# Designing a nanobody against Imm1

The target is immunity protein Imm1 from Actinokineospora iranica: MTTIKAFYREDGPDEGVTISTDAEAAALLGRVHADSVAFDCPLLVQMYVEGESPRATPEFGVGVDGDHGVLSYSGRGWKGLWASHNGADDDGDSIEYYYMGNGTPFPANCRIPYDDLVKAVQEFLLDGDRPASVTWQKIT

The starting nanobody, numbered sequentially like the target: QVQLVETGGGLVQPGGSLRLSCTASGFTVSRKYMTWYRQAPGKQRELVAVINVSTGRANYTDSVRGRFTISRDNTKNMVYLQMNSLKPEDTAVYYCNVIYGSSWGQGTQVTVSS

Predicted complex (target, then binder):
């Protein structure tokens, strides 16, 4: 198991959240889910492997919008930027997920169930590799 | 360059009302979700109200729901917070921002005391 550092809001001078267990991963996403519902706003969490250099750590994005969300991944030998794929054709629509006030657009066909987001974060916690339970598409 | 200017604070008695104003500039199109936060002395800054400026849809924390109203005027790039039925626990510096934004203005002081 690795340790993850996760960021989605400022919570004082040391704004990241440390995740070392499956229960902590589920609890963080539960807080993000509650915030996204309470404020009717899609939110984006950026996750990194703690103890790895900025150049070595994968970057794992987790967007939460109520009962659904999106994933993004880069690093660990996966060249380029990858996002979740729900099997639908690209219809040209996108949904913005907000990280620190900045909206990040994701194609609408990236949208997957919330429970799949939780499973993916728990897989990422194992070794920081791209979660195998997810179908991925290259965004470039 | 991001600039956030909050105005309209002041000293008011319990049960009173104030209307705060916010101008926000230097952002890109990501200003879709505008917010009011507050920070009481010795406490963390907390988000209290959110508006989707495109639709006008607003959401609130339970502590202010029914008493505070967030609104906007897109022609003036203004966001407002109407605060009614003010209580001493509403005493704080109030800030506007984009949702979970990291750049801050000076804020505007609201003090509710007899």
């Amino acid at each position: 198991m690795t340790t993850i550092k996760a960021f989605y809001r400022e919570d004082g001078p040391d704004e990241g959240v440390t995740i070392s267990t499956d229960a902590e991963a589920a609890a963080l996403l539960g807080r993000v889910h509650a915030d996204s519902v309470a404020f009717d706003c899609p939110l984006l969490v950026q996750m990194y492997v703690e103890g790895e250099s900025p150049r070595a750590t994968p970057e794992f994005g987790v967007g939460v919008d109520g009962d659904h969300g999106v994933l993004s991944y880069s690093g660990r030998g996966w060249k380029g930027l990858w996002a979740s794929h729900n099997g639908a054709d690209d219809d040209g629509d996108s949904i913005e997920y907000y990280y620190m006030g900045n909206g990040t657009p994701f194609p609408a066909n990236c949208r997957i169930p919330y429970d799949d987001l939780v499973k993916a974060v728990q897989e990422f916690l194992l070794d920081g590799d791209r979660p195998a339970s997810v179908t991925w598409q290259k965004i470039t | 360059q991001v600039q956030l200017v909050e105005t309209g604070g002041g000293l008011v008695q319990p049960g009173g009302s104030l209307r705060l104003s916010c101008t926000a500039s230097g952002f890109t199109v990501s200003r879709k979700y505008m917010t009011w936060y507050r920070q009481a002395p010795g406490k963390q800054r907390e988000l209290v109200a959110v508006i989707n400026v495109s639709t006008g849809r607003a959401n609130y924390t339970d502590s202010v729901r029914g008493r505070f109203t967030i609104s906007r005027d897109n022609t003036k790039n203004m966001v407002y917070l109407q605060m009614n039925s003010l209580k001493p626990e509403d005493t704080a510096v109030y800030y506007c921002n984009v949702i979970y934004g990291s750049s801050w203005g000076q804020g505007t002081q609201v003090t509710v005391s007899s």

Every structure and outcome here is a computer's prediction, not an experimental measurement.

## The binder's three CDR loops

Q: What happens to the binder with threonine in place of Ser30, proline in place of Asn59 and methionine in place of Ile99?

A: Predicted affinity falls. Neither the starting design nor this mutant docks convincingly, so contacts cannot say why. The start remains the template, the best design so far.

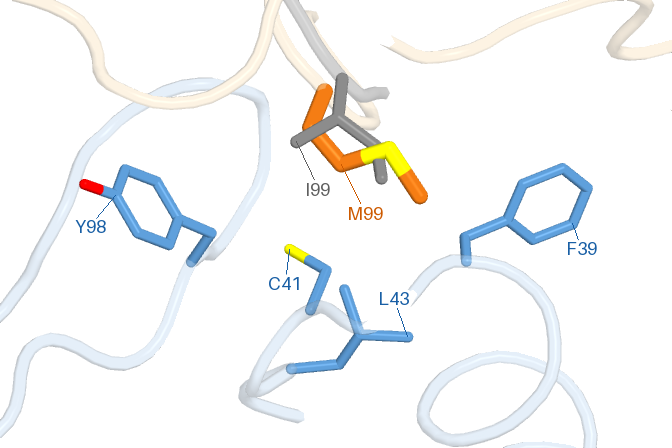
Methionine in place of Ile99 near target Phe39 and Cys41, with the old side chain gray, the new one orange and the target blue. Each close-up shows one of several predicted models, with close polar atoms joined by dashes; some don't hold up in repeat predictions, and the text doesn't count them.

Q: What about asparagine in place of the binder's Gly101, in CDR3?

A: This is expected to hurt. It adds a polar side chain where there was none, and the placement stays uncertain.

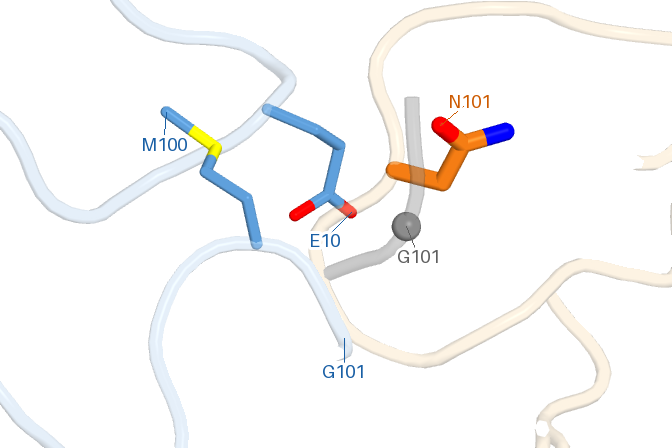
Asparagine in place of binder Gly101, near target Glu10 and Met100.

Q: How does the binder fare with leucine in place of Val50, methionine in place of Tyr100 and histidine in place of Ser102?

A: The trio is predicted to be deleterious. Without a reliable complex, no one substitution can be blamed.

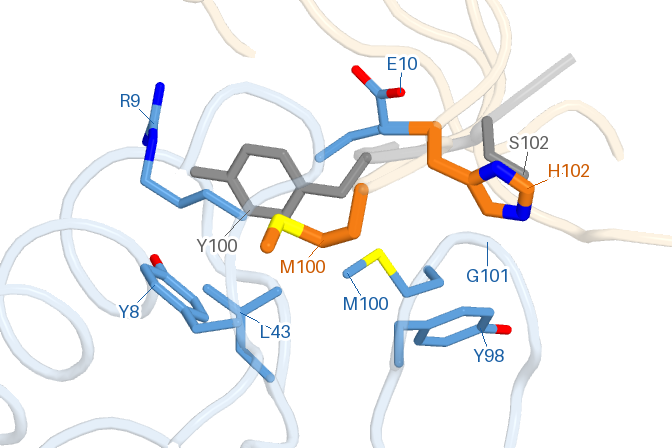
Methionine in place of Tyr100 and histidine in place of Ser102, near target Arg9, Glu10 and Met100.

Q: Does leucine in place of the binder's Ile99 matter?

A: Predicted affinity drops. Only the side chain's branching changes, and there are no trustworthy contacts to explain the result.

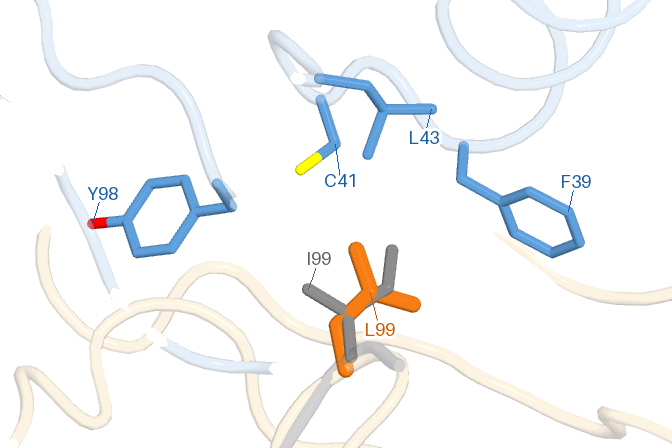
Leucine in place of Ile99, near target Phe39, Cys41 and Leu43.

Q: And isoleucine in place of the binder's Gly101?

A: It is expected to hurt. A hydrophobic side chain here leaves the docking as unresolved as the polar one did.

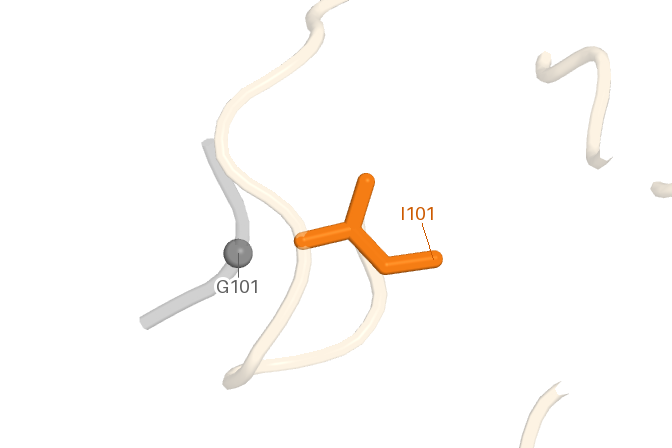
Isoleucine in place of binder Gly101, with the old binder overlaid on the new pose and no target residue close enough to draw.

Q: What follows from valine in place of Lys32, proline in place of Val53 and methionine in place of Tyr100, one in each binder loop?

A: Predicted affinity declines, again with no dependable pose to interpret.

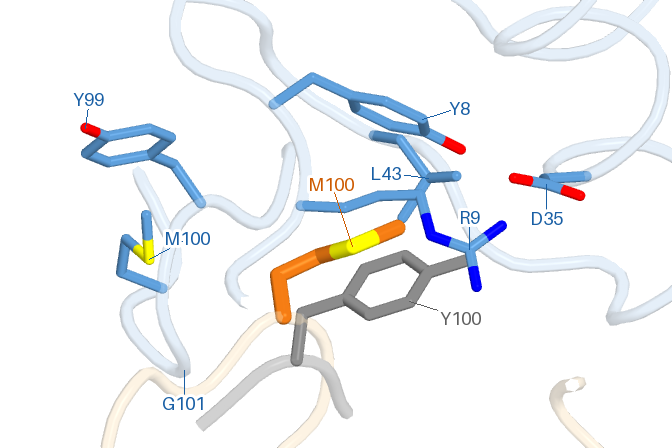
Methionine in place of Tyr100, near target Tyr8, Arg9 and Leu43.

Q: What does threonine in place of the binder's Ser102 do?

A: Predicted affinity rises sharply. A credible complex appears, with Thr102 of CDR3 resting against Met100 in a target loop. Threonine's extra methyl group plausibly suits that nonpolar side chain, though so small a contact may not explain the whole gain. This mutant becomes the template.

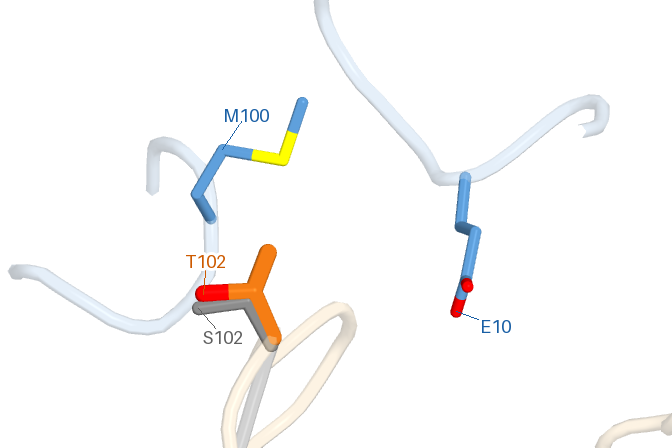
Threonine in place of Ser102, beside target Glu10 and Met100.

## Around target Phe39, Tyr98 and Met100

Q: What if the binder has aspartate in place of Ser30, asparagine in place of Tyr33 and lysine in place of Tyr100?

A: This is expected to hurt badly, and the pose becomes unreliable. In the template, Ser30 hydrogen-bonds to target Glu96 and Tyr98. Tyr33 bonds to the backbone of target Asp40 and lies against Cys41, Pro42 and Tyr98. Tyr100 bonds to target Asp35 and nestles against Tyr8, Arg9 and Leu43. Losing two rings could be costly, as could placing an acid near Glu96, but the effects cannot be separated.

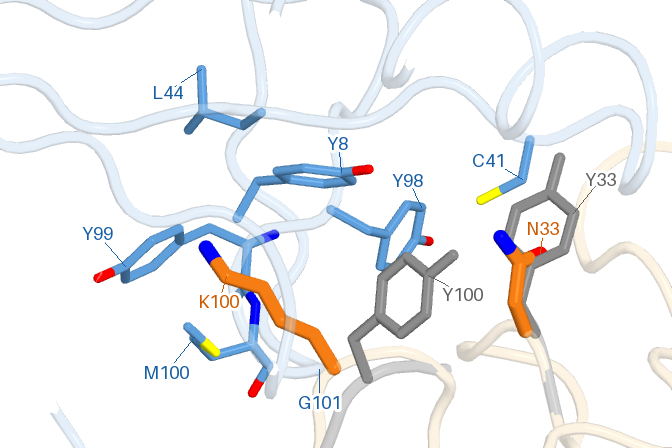
Lysine in place of Tyr100 and asparagine in place of Tyr33, overlaid on the earlier pose near target Tyr8, Cys41 and Tyr98.

Q: How about isoleucine in place of Asn59, in the binder's CDR2?

A: It is predicted to be strongly deleterious. Asn59 leans on Phe39 in a target helix, whereas the mutant has no settled placement. A hydrophobic residue would seem to suit that ring, so the contacts leave this unexplained.

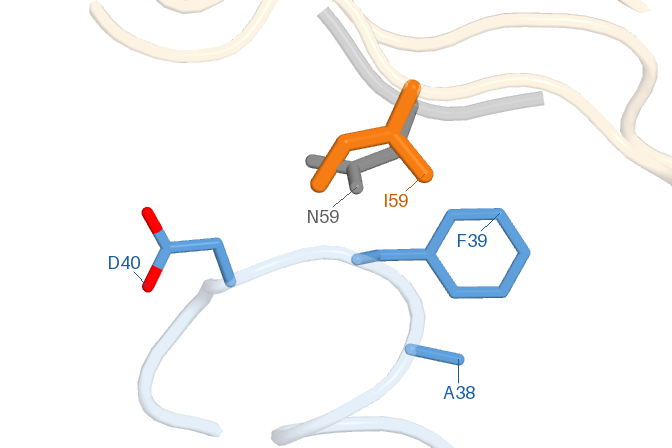
Isoleucine in place of Asn59, near target Ala38, Phe39 and Asp40.

Q: What does asparagine in place of the binder's Gly101 do on this template?

A: Predicted affinity falls steeply. The glycine only grazes target Met100 and Gly101, yet the mutant no longer docks clearly. This arrangement may lack room for a side chain, or need glycine's flexibility.

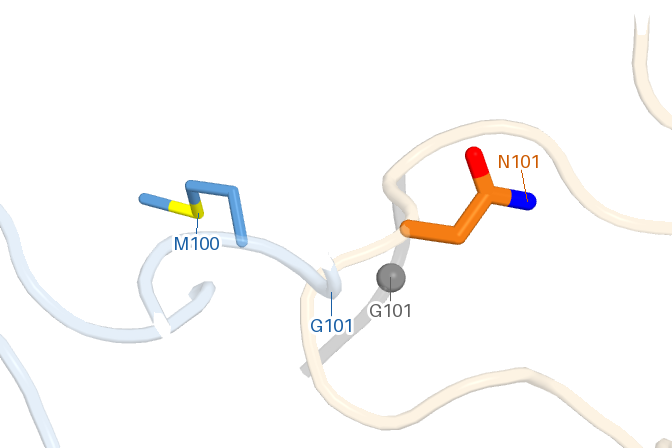
Asparagine in place of binder Gly101, overlaid on the earlier pose beside target Met100 and Gly101.

Q: Where does the binder stand with tryptophan in place of Ser30, phenylalanine in place of Tyr33 and asparagine in place of Thr102?

A: The set is expected to hurt, although a pose survives. Trp30 gives up serine's hydrogen bonds and finds no lasting partner. Phe33 still meets target Cys41 and Tyr98 but loses Pro42 and the bond to the Asp40 backbone. The binder's Asn102 merely brushes target Glu10, leaving Met100. Binder Lys32 now presses on target Tyr98, and binder Thr61 on Phe39, but these gains apparently do not compensate.

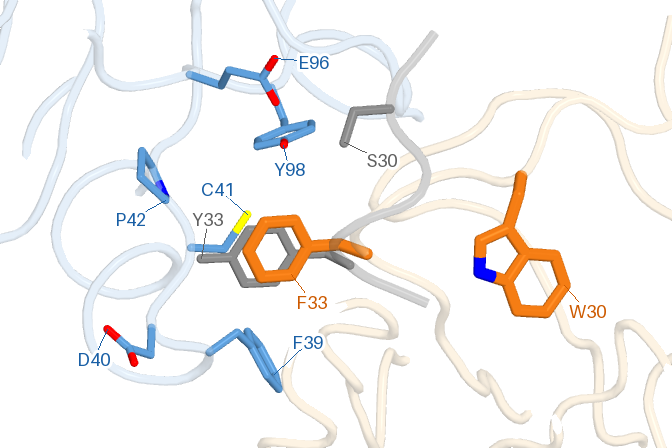
Phenylalanine in place of Tyr33 and tryptophan in place of Ser30, near target Asp40, Cys41, Glu96 and Tyr98.

Q: What about tyrosine in place of Lys32, in the binder's CDR1?

A: Predicted affinity plunges, and the docking turns uncertain. Lys32 has only a glancing contact with target Tyr98, too little to account for the loss.

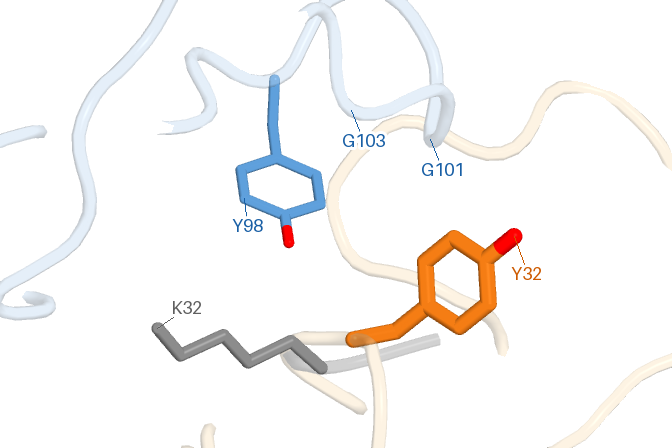
Tyrosine in place of Lys32, overlaid on the earlier pose near target Tyr98 and Gly101.

## CDR3 and the patch around target Arg9 and Leu43

Q: What comes of aspartate in place of the binder's Tyr100?

A: It is predicted to be highly deleterious, leaving no convincing complex. A short acid probably cannot replace the ring's packing against target Tyr8, Arg9 and Leu43, and Asp35 may repel it.

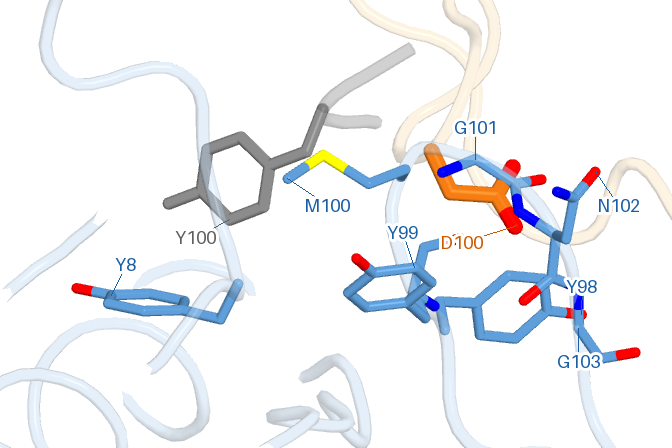
Aspartate in place of Tyr100, overlaid on the earlier pose near target Tyr8, Tyr98 and Met100.

Q: How does the binder respond to tyrosine in place of Lys32, phenylalanine in place of Tyr100 and asparagine in place of Gly101?

A: These are expected to hurt greatly, and the pose dissolves. Phenylalanine cannot make tyrosine's hydrogen bond to target Asp35. However, the other two substitutions are each damaging alone on this template, so we learn little about Phe100.

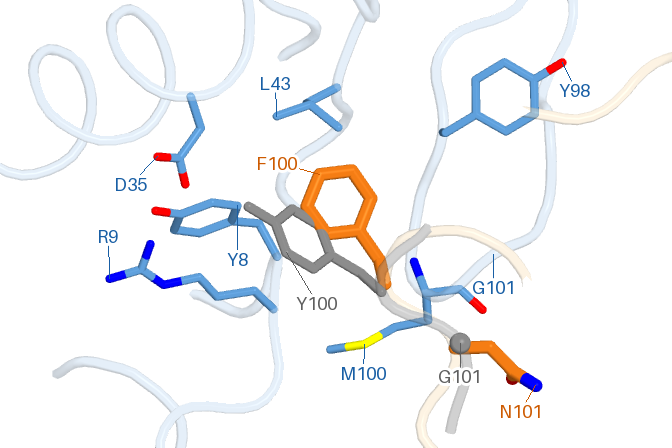
Phenylalanine in place of Tyr100 and asparagine in place of binder Gly101, overlaid on the earlier pose near target Arg9, Asp35 and Met100.

Q: And to proline in place of Val53, isoleucine in place of Asn59 and phenylalanine in place of Tyr100?

A: Predicted affinity climbs substantially, and the binder shifts. Phe100 loses the hydrogen bond to target Asp35 but packs against it, along with Tyr8, Arg9, Asp11, Phe39 and Leu43. Its backbone also bonds to that of target Glu10. Perhaps the ring settles more snugly without a hydroxyl. Ile59 keeps the contact with target Phe39, and Pro53 skims Tyr98, where valine had no stable partner.

Elsewhere, binder Lys32 gains hydrogen bonds to target Asn102 and the Gly101 backbone, and binder Asn52 gains one to Asp40. Binder Arg57 loses its salt bridge to Asp40, and Tyr33 leaves target Pro42. Since Ile59 alone is deleterious, its effect seems to depend on its companions. All three carry into the new template.

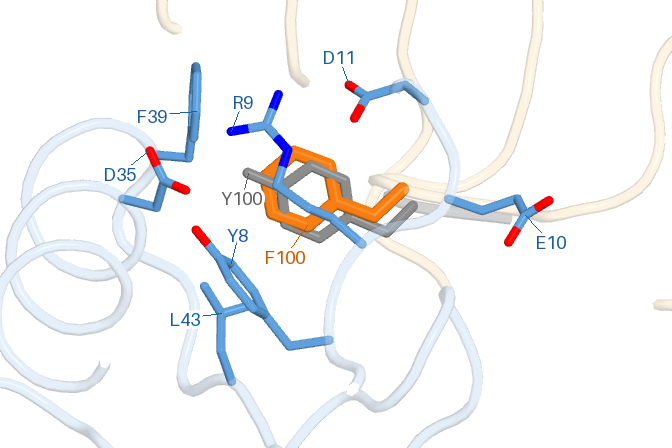
Phenylalanine in place of Tyr100, among target Arg9, Glu10, Asp35, Phe39 and Leu43.

Q: What if the binder now has serine in place of Arg31, asparagine in place of Ile59 and tyrosine in place of Phe100?

A: Predicted affinity falls. Position 31 still just reaches target Tyr98, and position 59 still meets Phe39. Tyr100 regains the bond to target Asp35 but loses the Glu10 backbone bond and packs against only Arg9 and Leu43. Binder Tyr33 also stops packing against Asp40. This suggests that broad packing is worth more than the hydroxyl, though no substitution is isolated.

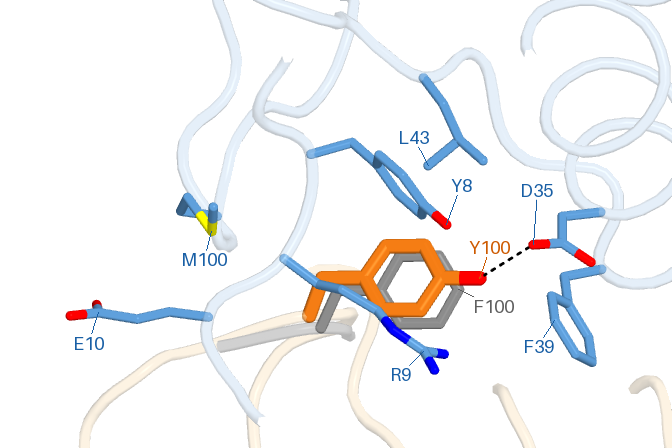
Tyrosine in place of Phe100, near target Arg9, Asp35 and Leu43.

Q: What of alanine in place of Asn52, tyrosine in place of Val98 and histidine in place of Phe100 in the binder?

A: The combination is predicted to be severely deleterious, with no reliable docking. Alanine cannot make Asn52's bond to target Asp40, tyrosine may crowd target Gly101 where valine fits, and histidine is smaller and more polar than phenylalanine. Any of these could contribute.

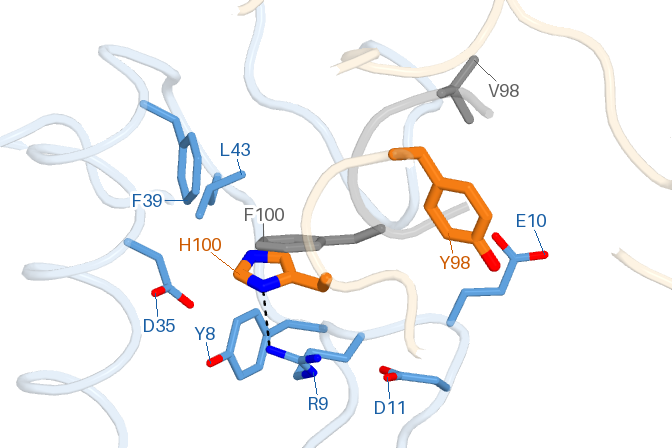
Histidine in place of Phe100 and tyrosine in place of Val98, with target Arg9, Asp35, Phe39 and Leu43.

Q: What happens with tyrosine in place of Lys32, asparagine in place of Gly101 and proline in place of Thr102 in the binder?

A: Together they are expected to help. Tyr32 trades lysine's hydrogen bonds for packing on target Gly101. Asn101 bonds to the backbone of target Met100, which glycine hardly touched. Pro102 keeps threonine's contacts with target Glu10 and Met100 and may stiffen CDR3, while Phe100 lets go of target Tyr8. Tyr32 and Asn101 each hurt on the earlier template, so the shifted pose or the proline may be what accommodates them. All three are kept.

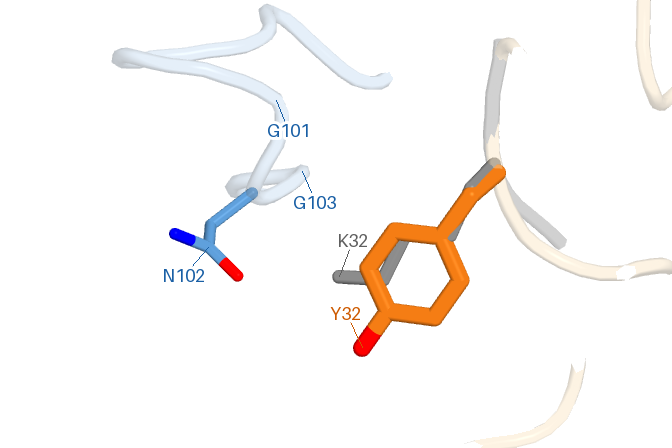
Tyrosine in place of Lys32, near target Gly101 and Asn102.

## The whole interface

That last mutant is the best overall, with a confidently modelled interface and predicted binding far better than the start's: QVQLVETGGGLVQPGGSLRLSCTASGFTVSRYYMTWYRQAPGKQRELVAVINPSTGRAIYTDSVRGRFTISRDNTKNMVYLQMNSLKPEDTAVYYCNVIFNPSWGQGTQVTVSS

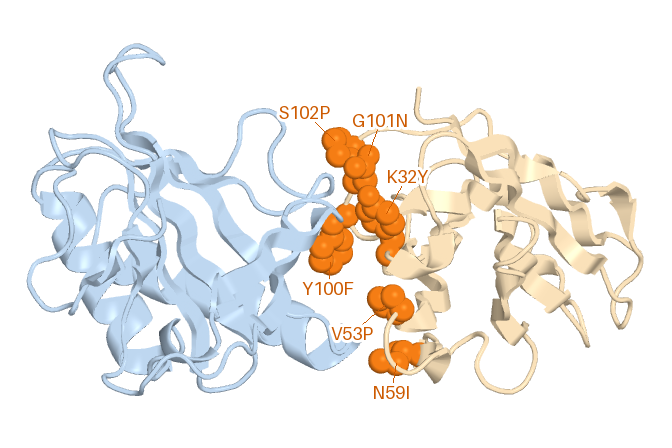
The final complex, with the target pale blue, the binder pale orange and side chains that differ from the start as orange spheres.

The predictions favor a hydrophobic surround for target Phe39, supplied by binder Leu47, Val50, Ile59, Ile99 and Phe100. Phe100 also reaches target Arg9, Asp35 and Leu43. Binder Tyr33 and Asn52 offer hydrogen bonds to target Asp40, with the tyrosine's ring covering Cys41 and Tyr98.

CDR3 is held through the backbone as well: binder Ile99 bonds to target Gly101, Phe100 to Glu10, and Asn101 to Met100. A compact side chain with nonpolar surface at binder position 102, threonine or proline, suits target Met100, while binder Trp104 rests on Glu10. Binder Tyr32 and Val98 cover target Gly101.

The predictions disfavor charge at binder position 100 and, less certainly, removing the hydrogen-bonding groups at 33 and 52 or adding bulk at 98. Tyr32, Ile59 and Asn101 are favored only in combination with other substitutions, so avoid transplanting them singly.